Side-chain choices in a minibinder against a DUF3828 protein

The binder covers a mixed surface on a DUF3828 domain-containing protein from Gammaproteobacteria: an extended loop, one face of a helix, and a strand with the loop that follows it. The binder has 87 residues. Its first helix lies along the extended loop, and its second crosses the target's helix and strand.

Target sequence: MKKILILLFSLLLVACSEEAPKVNANLGSPEFAAGEFFHALYITKDLTKAKALSTPSYARILDAYGNTRGIVRTLYNMSFDEVTISIDRTGKNLREQYGNTAEITMLLEGKSNGDKKIELRVVKLVKEEGKWLVEGVKPNPYSRTEV

Starting binder: MSMTPEEREEAILFVKALLGELEAIDDPATRRFIINMALNIAEMYGLNEEIIEALRSFMAARPEDREEAYRALVRFLRRKLAELEAQ

Folding the sequences together gives this model.
Amino acid sequence: MKKILILLFSLLLVACSEEAPKVNANLGSPEFAAGEFFHALYITKDLTKAKALSTPSYARILDAYGNTRGIVRTLYNMSFDEVTISIDRTGKNLREQYGNTAEITMLLEGKSNGDKKIELRVVKLVKEEGKWLVEGVKPNPYSRTEV
Amino acid sequence: MSMTPEEREEAILFVKALLGELEAIDDPATRRFIINMALNIAEMYGLNEEIIEALRSFMAARPEDREEAYRALVRFLRRKLAELEAQ
Repeated sequence: MKKILILLFSLLLVACSEEAPKVNANLGSPEFAAGEFFHALYITKDLTKAKALSTPSYARILDAYGNTRGIVRTLYNMSFDEVTISIDRTGKNLREQYGNTAEITMLLEGKSNGDKKIELRVVKLVKEEGKWLVEGVKPNPYSRTEV
Repeated sequence: MSMTPEEREEAILFVKALLGELEAIDDPATRRFIINMALNIAEMYGLNEEIIEALRSFMAARPEDREEAYRALVRFLRRKLAELEAQ
């Protein structure tokens, strides 16, 4: 049995499910959820985790691609050999409260076939039963299309 | 250098959560992801400057220095938490 995987899930669940004091710097924010989603797709390549971080309807879309390689190459057309995932902070005030929805601009930078590659994507999230879940991804902040 | 009670509470909760995540993870790539997200969040909230600088120092480390930088970061976070809780 993988004790590390069990501890990771337990810590994540405790961190996400606890009603900590109202401090917006906690790791249960929509920013962290958006980062975890891309981390699962690009770094750990864990489709089960990416689906668990998504709404049921979006998880079905992800599942239709079979694996994380299909998602990143075809759904997002955004492949990396190596990548660093960051939050784009332009114009955002994190002390401002979110309602039931959030749009988080994520910066992905790294390499593709030896060349530097920098991408922005907007992750759309909805809060369901106290958890932030991914419902879609837009190619940039001004796009009206999402995948 | 002086912190308000609210700032101290924020820093305590942040460091506790971050240490909990890091100590449960063996994978260096996942640790780096967690630290970078924590840095981004700390910068956006304007948390304790000393904590922000420690996180920045880890992220600035060259790949060959990351293991040592990680150990230094964890030592700093543990010390900082003890200081904050002692008031």

All structures and effects on binding come from a model's predictions, not from measurement. Each design is made from the current lead, initially the starting binder, and compared with it.

What happens with glycine in place of Met37 and aspartate in place of Pro63? Met37, in the second helix, rests against target Phe32, Gly35 and Ile87, while Pro63, in the fourth, has no lasting contact. Predicted binding is reduced, and the model cannot place the binder reliably. Glycine probably leaves a cavity and loosens the helix, although the two mutations are not separated.

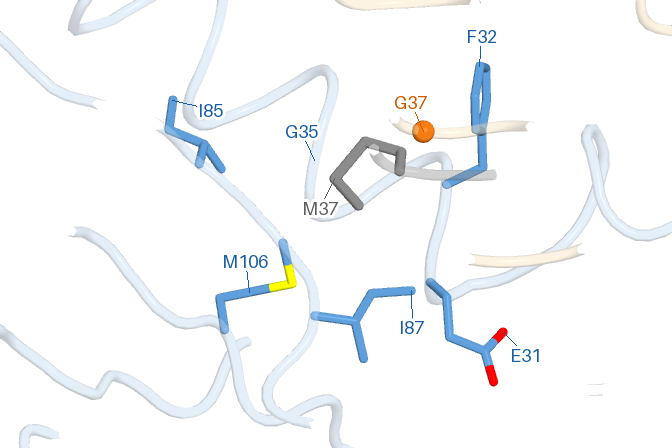
Glycine in place of Met37 near target Phe32 and Ile87, with the old side chain gray, the new residue orange and the target blue. In every panel, a dashed line is a polar contact in that particular model; a bond that most other predictions lack is treated as absent in the text.

Can serine serve in place of Met44? This second-helix methionine lies against target Ile87 and Arg89. The design is expected to be a much weaker binder. Its placement is uncertain, but serine is plausibly too short and polar to cover that patch.

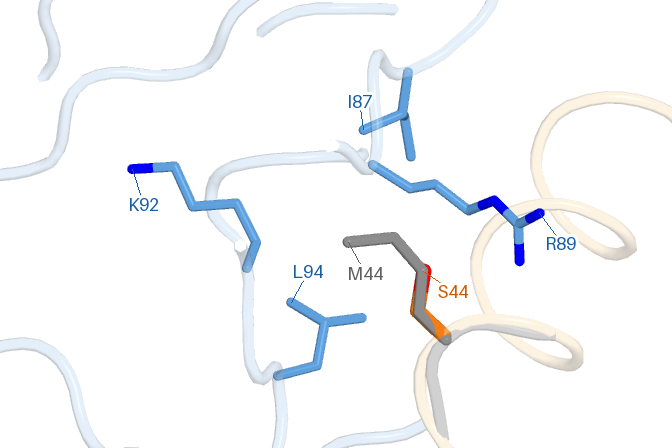
Serine in place of Met44, overlaid on the earlier pose near target Ile87 and Arg89.

What about glutamine in place of Ala29, with methionines in place of Asn40 and Glu43? Along the second helix, Ala29 grazes target His39 and Ile43, Asn40 hydrogen-bonds to the backbone of target Ile87, and Glu43 forms a salt bridge with target Arg89. The calculation disfavors this combination. No dependable pose emerges, perhaps because methionine can reproduce neither polar interaction.

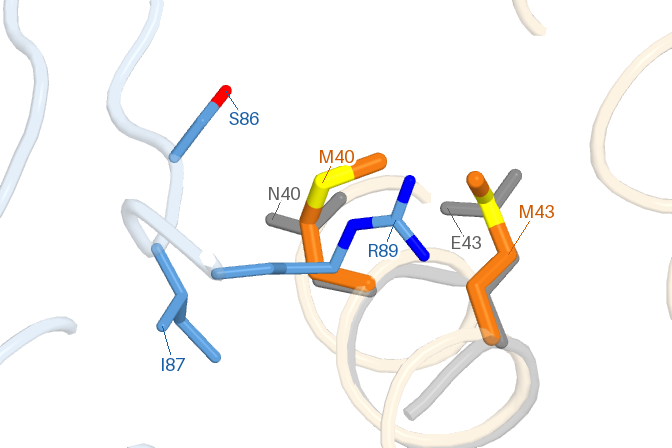
Methionines in place of Asn40 and Glu43, overlaid on the earlier pose near target Ile87 and Arg89.

How does the first helix fare with glutamine in place of Ala17 and tyrosine in place of Glu21? Ala17 touches target Leu27, and Glu21 only brushes target Leu12 and Leu27. Predicted binding is greatly improved, and this becomes the current lead. In a shifted pose, Gln17 keeps contact with target Leu27 and hydrogen-bonds to its backbone and to target Asn26. Tyr21 lies against target Leu27 and Phe32, and Met37 reaches target Met106. Polar anchoring and aromatic cover of a hydrophobic patch may both contribute.

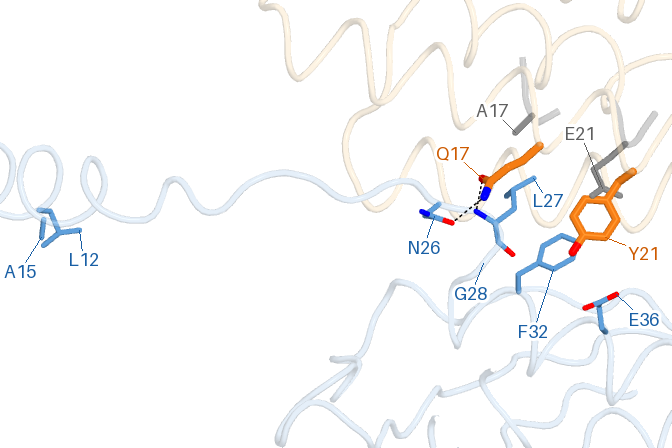
Glutamine in place of Ala17 and tyrosine in place of Glu21, near target Asn26, Leu27 and Phe32.

What does isoleucine do in place of Gln17, which hydrogen-bonds to target Asn26 and Leu27? The result is far inferior by the score. Isoleucine still touches target Leu27, but the bonds disappear and the pose shifts, costing contacts with target Ala25, Ile85 and Met106. This single mutation suggests that glutamine's amide supplies something hydrophobic contact cannot.

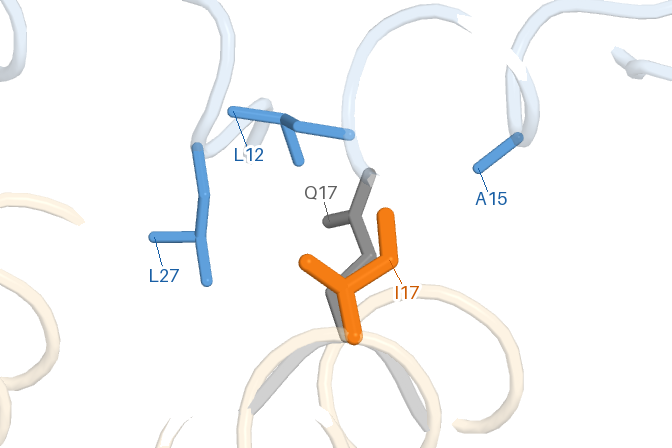
Isoleucine in place of Gln17 near target Leu27, with the old binder overlaid on the new pose.

What follows from phenylalanine in place of Glu10, isoleucine in place of Glu43 and arginine in place of Tyr45? Glu10 and Tyr45 both contact target Val23 through Ala25. Glu10 hydrogen-bonds to that stretch's backbone and Tyr45 to target Glu31 and Arg95, while Glu43 pairs with target Arg89. The set is predicted to be very damaging. The binder has no trustworthy placement, possibly because so much polar anchoring goes at once.

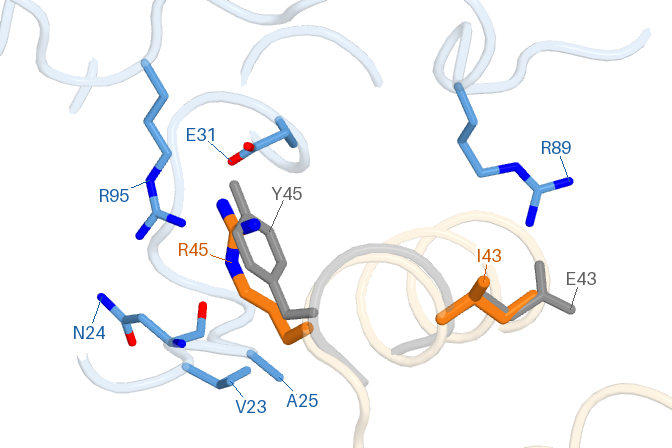
Arginine in place of Tyr45 and isoleucine in place of Glu43, overlaid on the earlier pose near target Glu31, Arg89 and Arg95.

How about phenylalanine in place of Leu18, valine in place of Phe33 and histidine in place of Glu43? Leu18 meets target Leu27, Phe33 spans target Gly35, Glu36, His39 and Ile85, and Glu43 pairs with target Arg89. Much weaker binding is expected, and the pose is unresolved. Valine probably cannot fill the space that the ring occupies over the target's glycine, but any of the mutations could contribute.

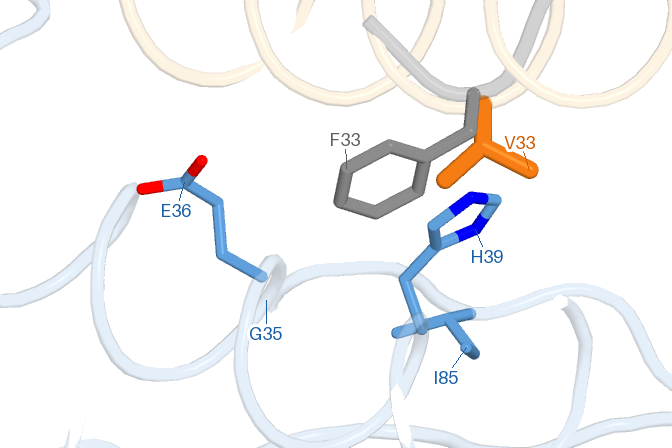
Valine in place of Phe33, overlaid on the earlier pose near target Gly35 and His39.

What comes of serine in place of Met1, alanine in place of Glu6 and asparagine in place of Leu13? Of these residues near the binder's amino terminus, only Leu13 reaches the target, lightly, at Asn26. The design is superior by the score, and all three mutations carry forward. None of the new residues holds a lasting contact. Met37 trades target Gly35 and Met106 for Ser86, but the contacts do not explain the gain.

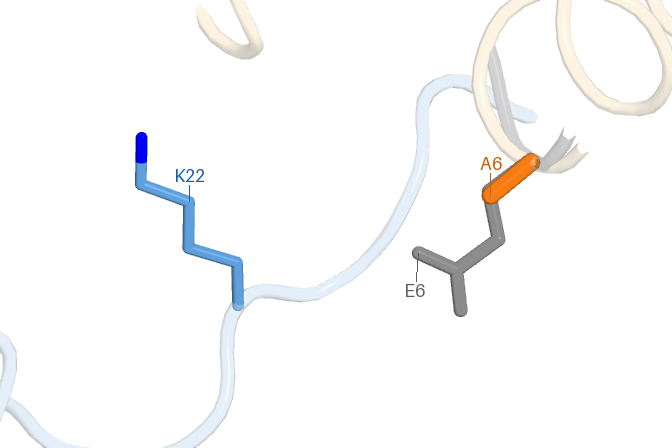
Alanine in place of Glu6, with target Lys22.

What if alanines stand in place of Tyr21 and Met44, and valine in place of Glu43? Tyr21 covers target Leu27 and Phe32, Met44 meets target Glu31 and Ile87, and Glu43 pairs with target Arg89. Predicted binding is sharply reduced. Ala21 and Val43 only skim the target, and Ala44 contacts target Arg89 and Leu94 instead. Hydrogen bonds to target Asn26 and Ser86 also go. These losses apparently outweigh a new salt bridge from Glu10 to target Arg95.

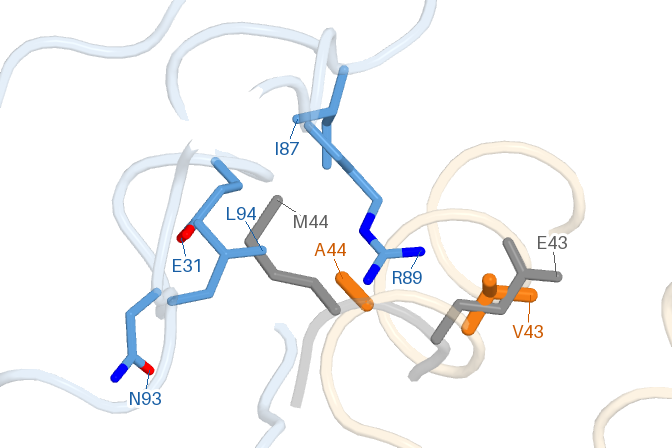
Alanine in place of Met44 and valine in place of Glu43, near target Ile87, Arg89 and Leu94.

How do lysine in place of Met44 and valine in place of Tyr45 compare? Both original residues touch target Glu31, with Met44 also on target Ile87 and Tyr45 along the extended loop. The pair is strongly disfavored by the calculation. Lys44 hydrogen-bonds to the backbone of target Asp88 and touches target Leu94, while Val45 meets only target Arg95. The new contacts seem a poor exchange for the lost packing and tyrosine's hydrogen bond to target Glu31.

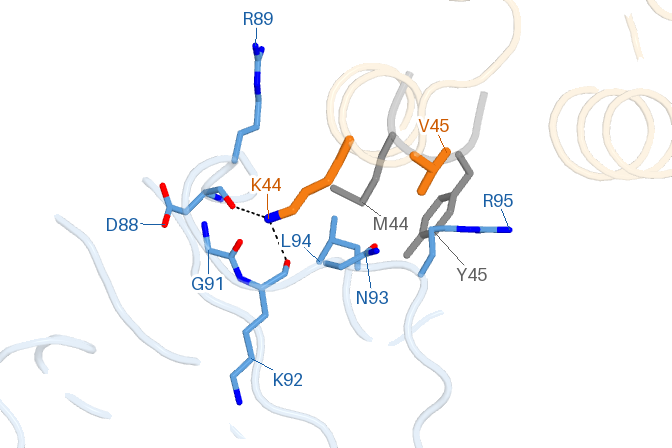
Lysine in place of Met44 and valine in place of Tyr45, near target Asp88, Leu94 and Arg95.

What is the effect of aspartate in place of Asn36, glutamate in place of Ile41 and phenylalanine in place of Leu47? Asn36 hydrogen-bonds to target Ser86 and the Ile85 backbone. Ile41 sits among target Ala25, Glu31, Phe32 and Ile87, and loop residue Leu47 grazes target Ala25. This design is far inferior by the score and has no reliable pose. Aspartate lacks asparagine's hydrogen-bond donor, and glutamate would likely bury a charge beside target Glu31.

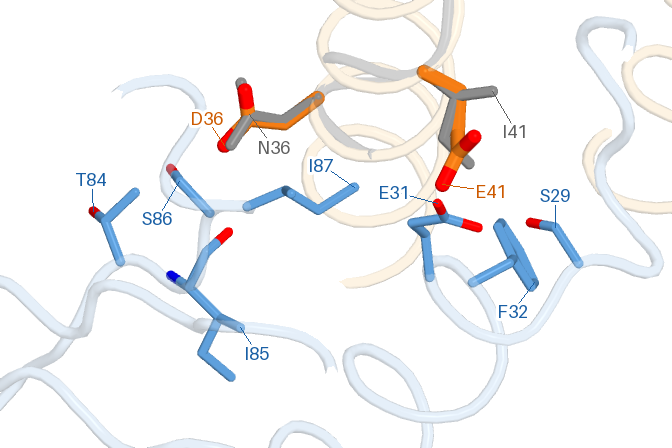
Glutamate in place of Ile41 and aspartate in place of Asn36, overlaid on the earlier pose near target Glu31, Phe32 and Ser86.

What results from tyrosine in place of Phe14 and serine in place of Tyr21? Both first-helix rings contact target Leu27, with Phe14 also on target Ala25 and Tyr21 on target Phe32. The calculation points to a much weaker binder. Tyr14 keeps only target Leu27, Ser21 hardly reaches it, and hydrogen bonds to target Asn26 and Glu31 disappear elsewhere. Losing the ring at position 21 is a likely cause, though the added hydroxyl at 14 may matter too.

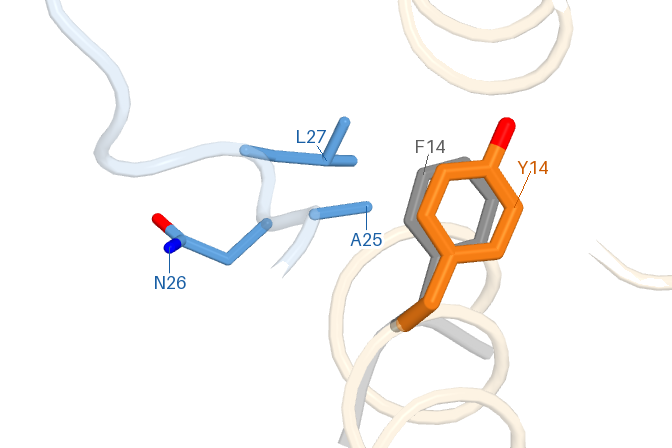
Tyrosine in place of Phe14, near target Ala25 and Leu27.

How does the binder respond to alanines in place of Gln17 and Tyr21? Together these residues engage target Asn26, Leu27 and Phe32. Predicted binding falls steeply. Ala17 just brushes target Leu27, and Ala21 target Leu7, while Ile41 loses target Ile87. Methyl groups offer no hydrogen bonds and presumably leave the hydrophobic patch poorly covered.

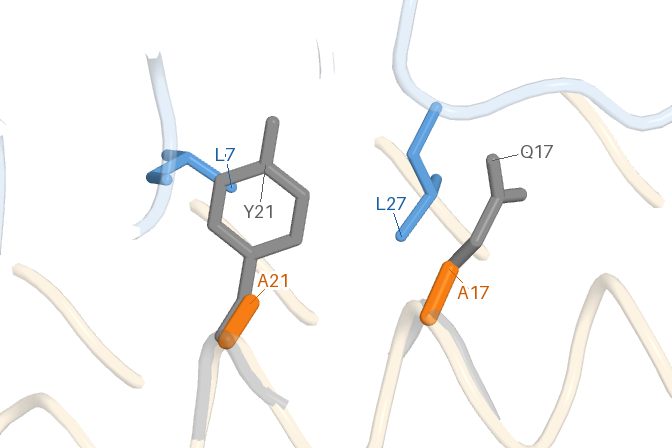
Alanines in place of Gln17 and Tyr21 near target Leu7 and Leu27, with the old binder overlaid on the new pose.

What do leucines bring in place of Thr30, Ile34 and Asn40? Thr30 hydrogen-bonds to target His39, Ile34 touches target Phe32, and Asn40 bonds to the backbone of target Ile87. The change is predicted to be highly damaging. Leu34 keeps its contact, but Leu30 scarcely meets the histidine, and Leu40 rests on target Ser86 and Arg89 without the backbone bond. Asn36 loses its hydrogen bonds too, suggesting that the target's strand needs polar partners.

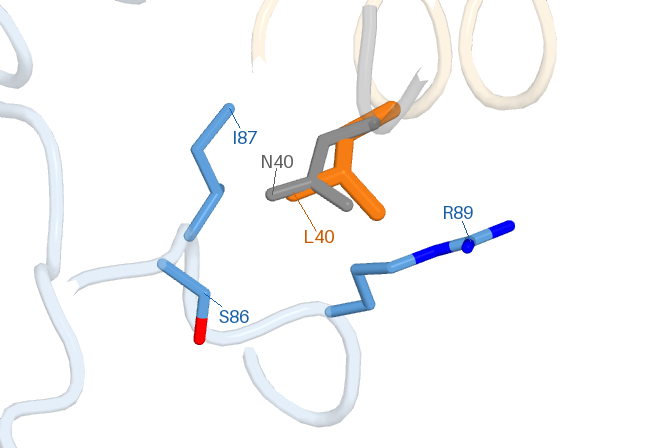
Leucine in place of Asn40, near target Ser86, Ile87 and Arg89.

Does threonine work in place of Ile41, which sits among target Ala25, Glu31, Phe32 and Ile87? The calculation strongly disfavors it. Thr41 retains only target Ala25, and the hydrogen bonds from Gln17 to target Asn26 and from Tyr45 to target Glu31 are lost. Threonine is branched like isoleucine but smaller and polar, so hydrophobic bulk here appears to seat the surrounding interface.

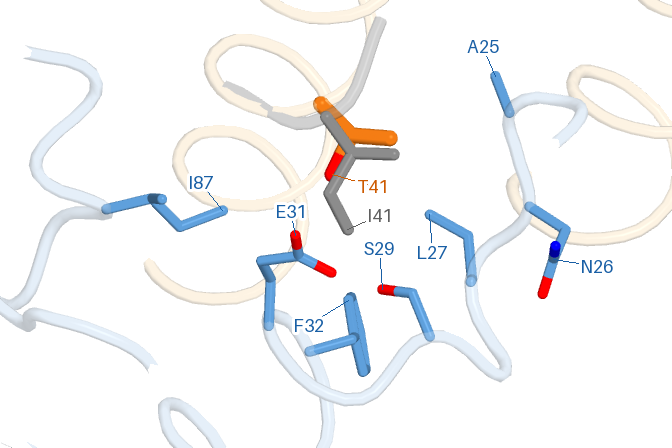
Threonine in place of Ile41, near target Ala25, Glu31, Phe32 and Ile87.

What about tyrosine in place of Phe33, histidine in place of Asn40 and phenylalanine in place of Leu47? Phe33 lies over the target helix at Gly35, Asn40 bonds to the strand's backbone, and Leu47 skims target Ala25. The design is expected to bind far more weakly, and its position is uncertain. The extra hydroxyl may crowd the helix, or histidine may misalign the backbone bond, but neither effect is isolated.

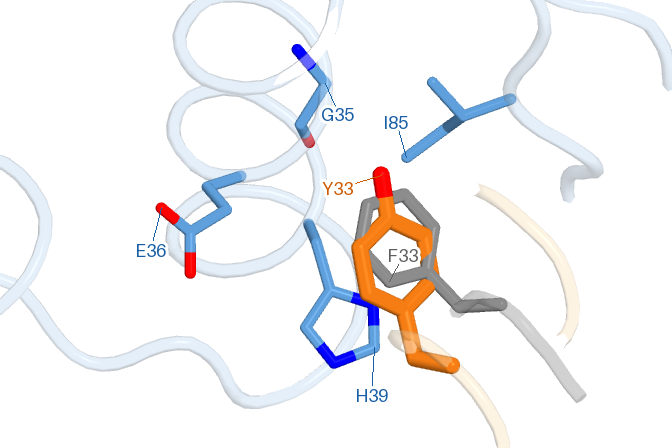
Tyrosine in place of Phe33, overlaid on the earlier pose near target Gly35, Glu36 and His39.

How do threonine in place of Glu10, phenylalanine in place of Met37 and asparagine in place of Tyr45 fare? Glu10 and Tyr45 hold the target loop around Asn24 and Ala25, while Met37 fits between target Phe32 and the strand. Predicted binding is greatly reduced, with no convincing pose. The shorter residues may fall short of the loop, and a rigid ring may not fit where flexible methionine does.

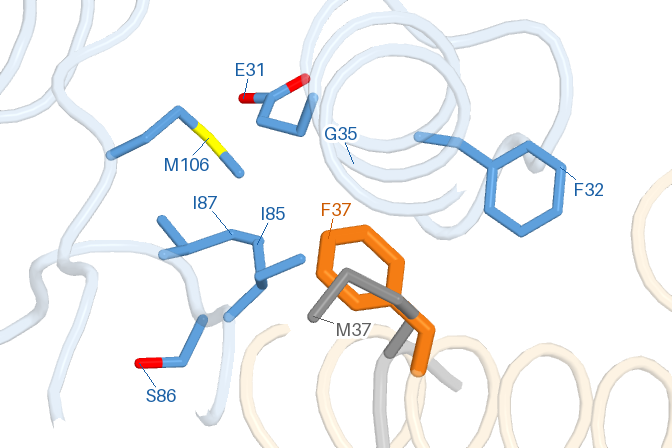
Phenylalanine in place of Met37, overlaid on the earlier pose near target Phe32, Ile85 and Ile87.

What happens with arginine in place of Asn48, a binder loop residue with no persistent target contact? The mutation is predicted to be advantageous and is kept. Arg48 has no persistent contact either. Elsewhere, Glu10 gains a salt bridge to target Lys22 while losing packing against target Ala25, Ala38 meets target Leu27, and Met37 exchanges target Ser86 for Gly35. The benefit may be indirect, as the contacts reveal no clear mechanism.

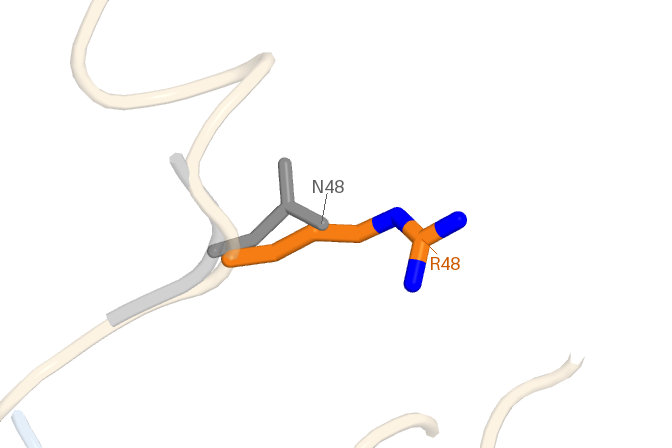
Arginine in place of Asn48, with no target residue near enough to draw.

This design is the best overall, far superior to the start by the score, and its interface is modelled with confidence. It carries the new residues Ser1, Ala6, Asn13, Gln17, Tyr21 and Arg48.

Final binder: SSMTPAEREEAINFVKQLLGYLEAIDDPATRRFIINMALNIAEMYGLREEIIEALRSFMAARPEDREEAYRALVRFLRRKLAELEAQ

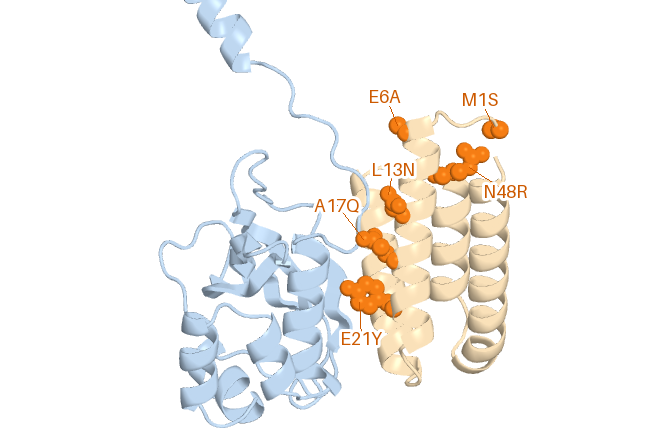
The final complex, with the target pale blue, the binder pale orange and side chains that differ from the start as orange spheres.

The predictions favor a hydrophobic center bordered by well-placed polar groups. Binder Met37, Ile41 and Met44 cover the region around target Phe32 and Ile87, while Phe33 lies over target Gly35. Along the extended loop, they favor glutamine at binder position 17 for hydrogen bonds, with aromatic rings at 14, 21 and 45. Binder Asn36 and Asn40 supply amides to the strand's backbone, and Glu10 and Glu43 pair with target Lys22 and Arg89. The evidence is most direct for Gln17, Ile41 and Met44, each changed alone, whereas the other interface preferences rest on combined mutations. Arginine at 48 is also favored on its own, without a direct contact.

The predictions argue against shrinking the central side chains or making them polar or charged, against removing the aromatic rings, and against exchanging hydrogen-bonding residues for purely hydrophobic ones.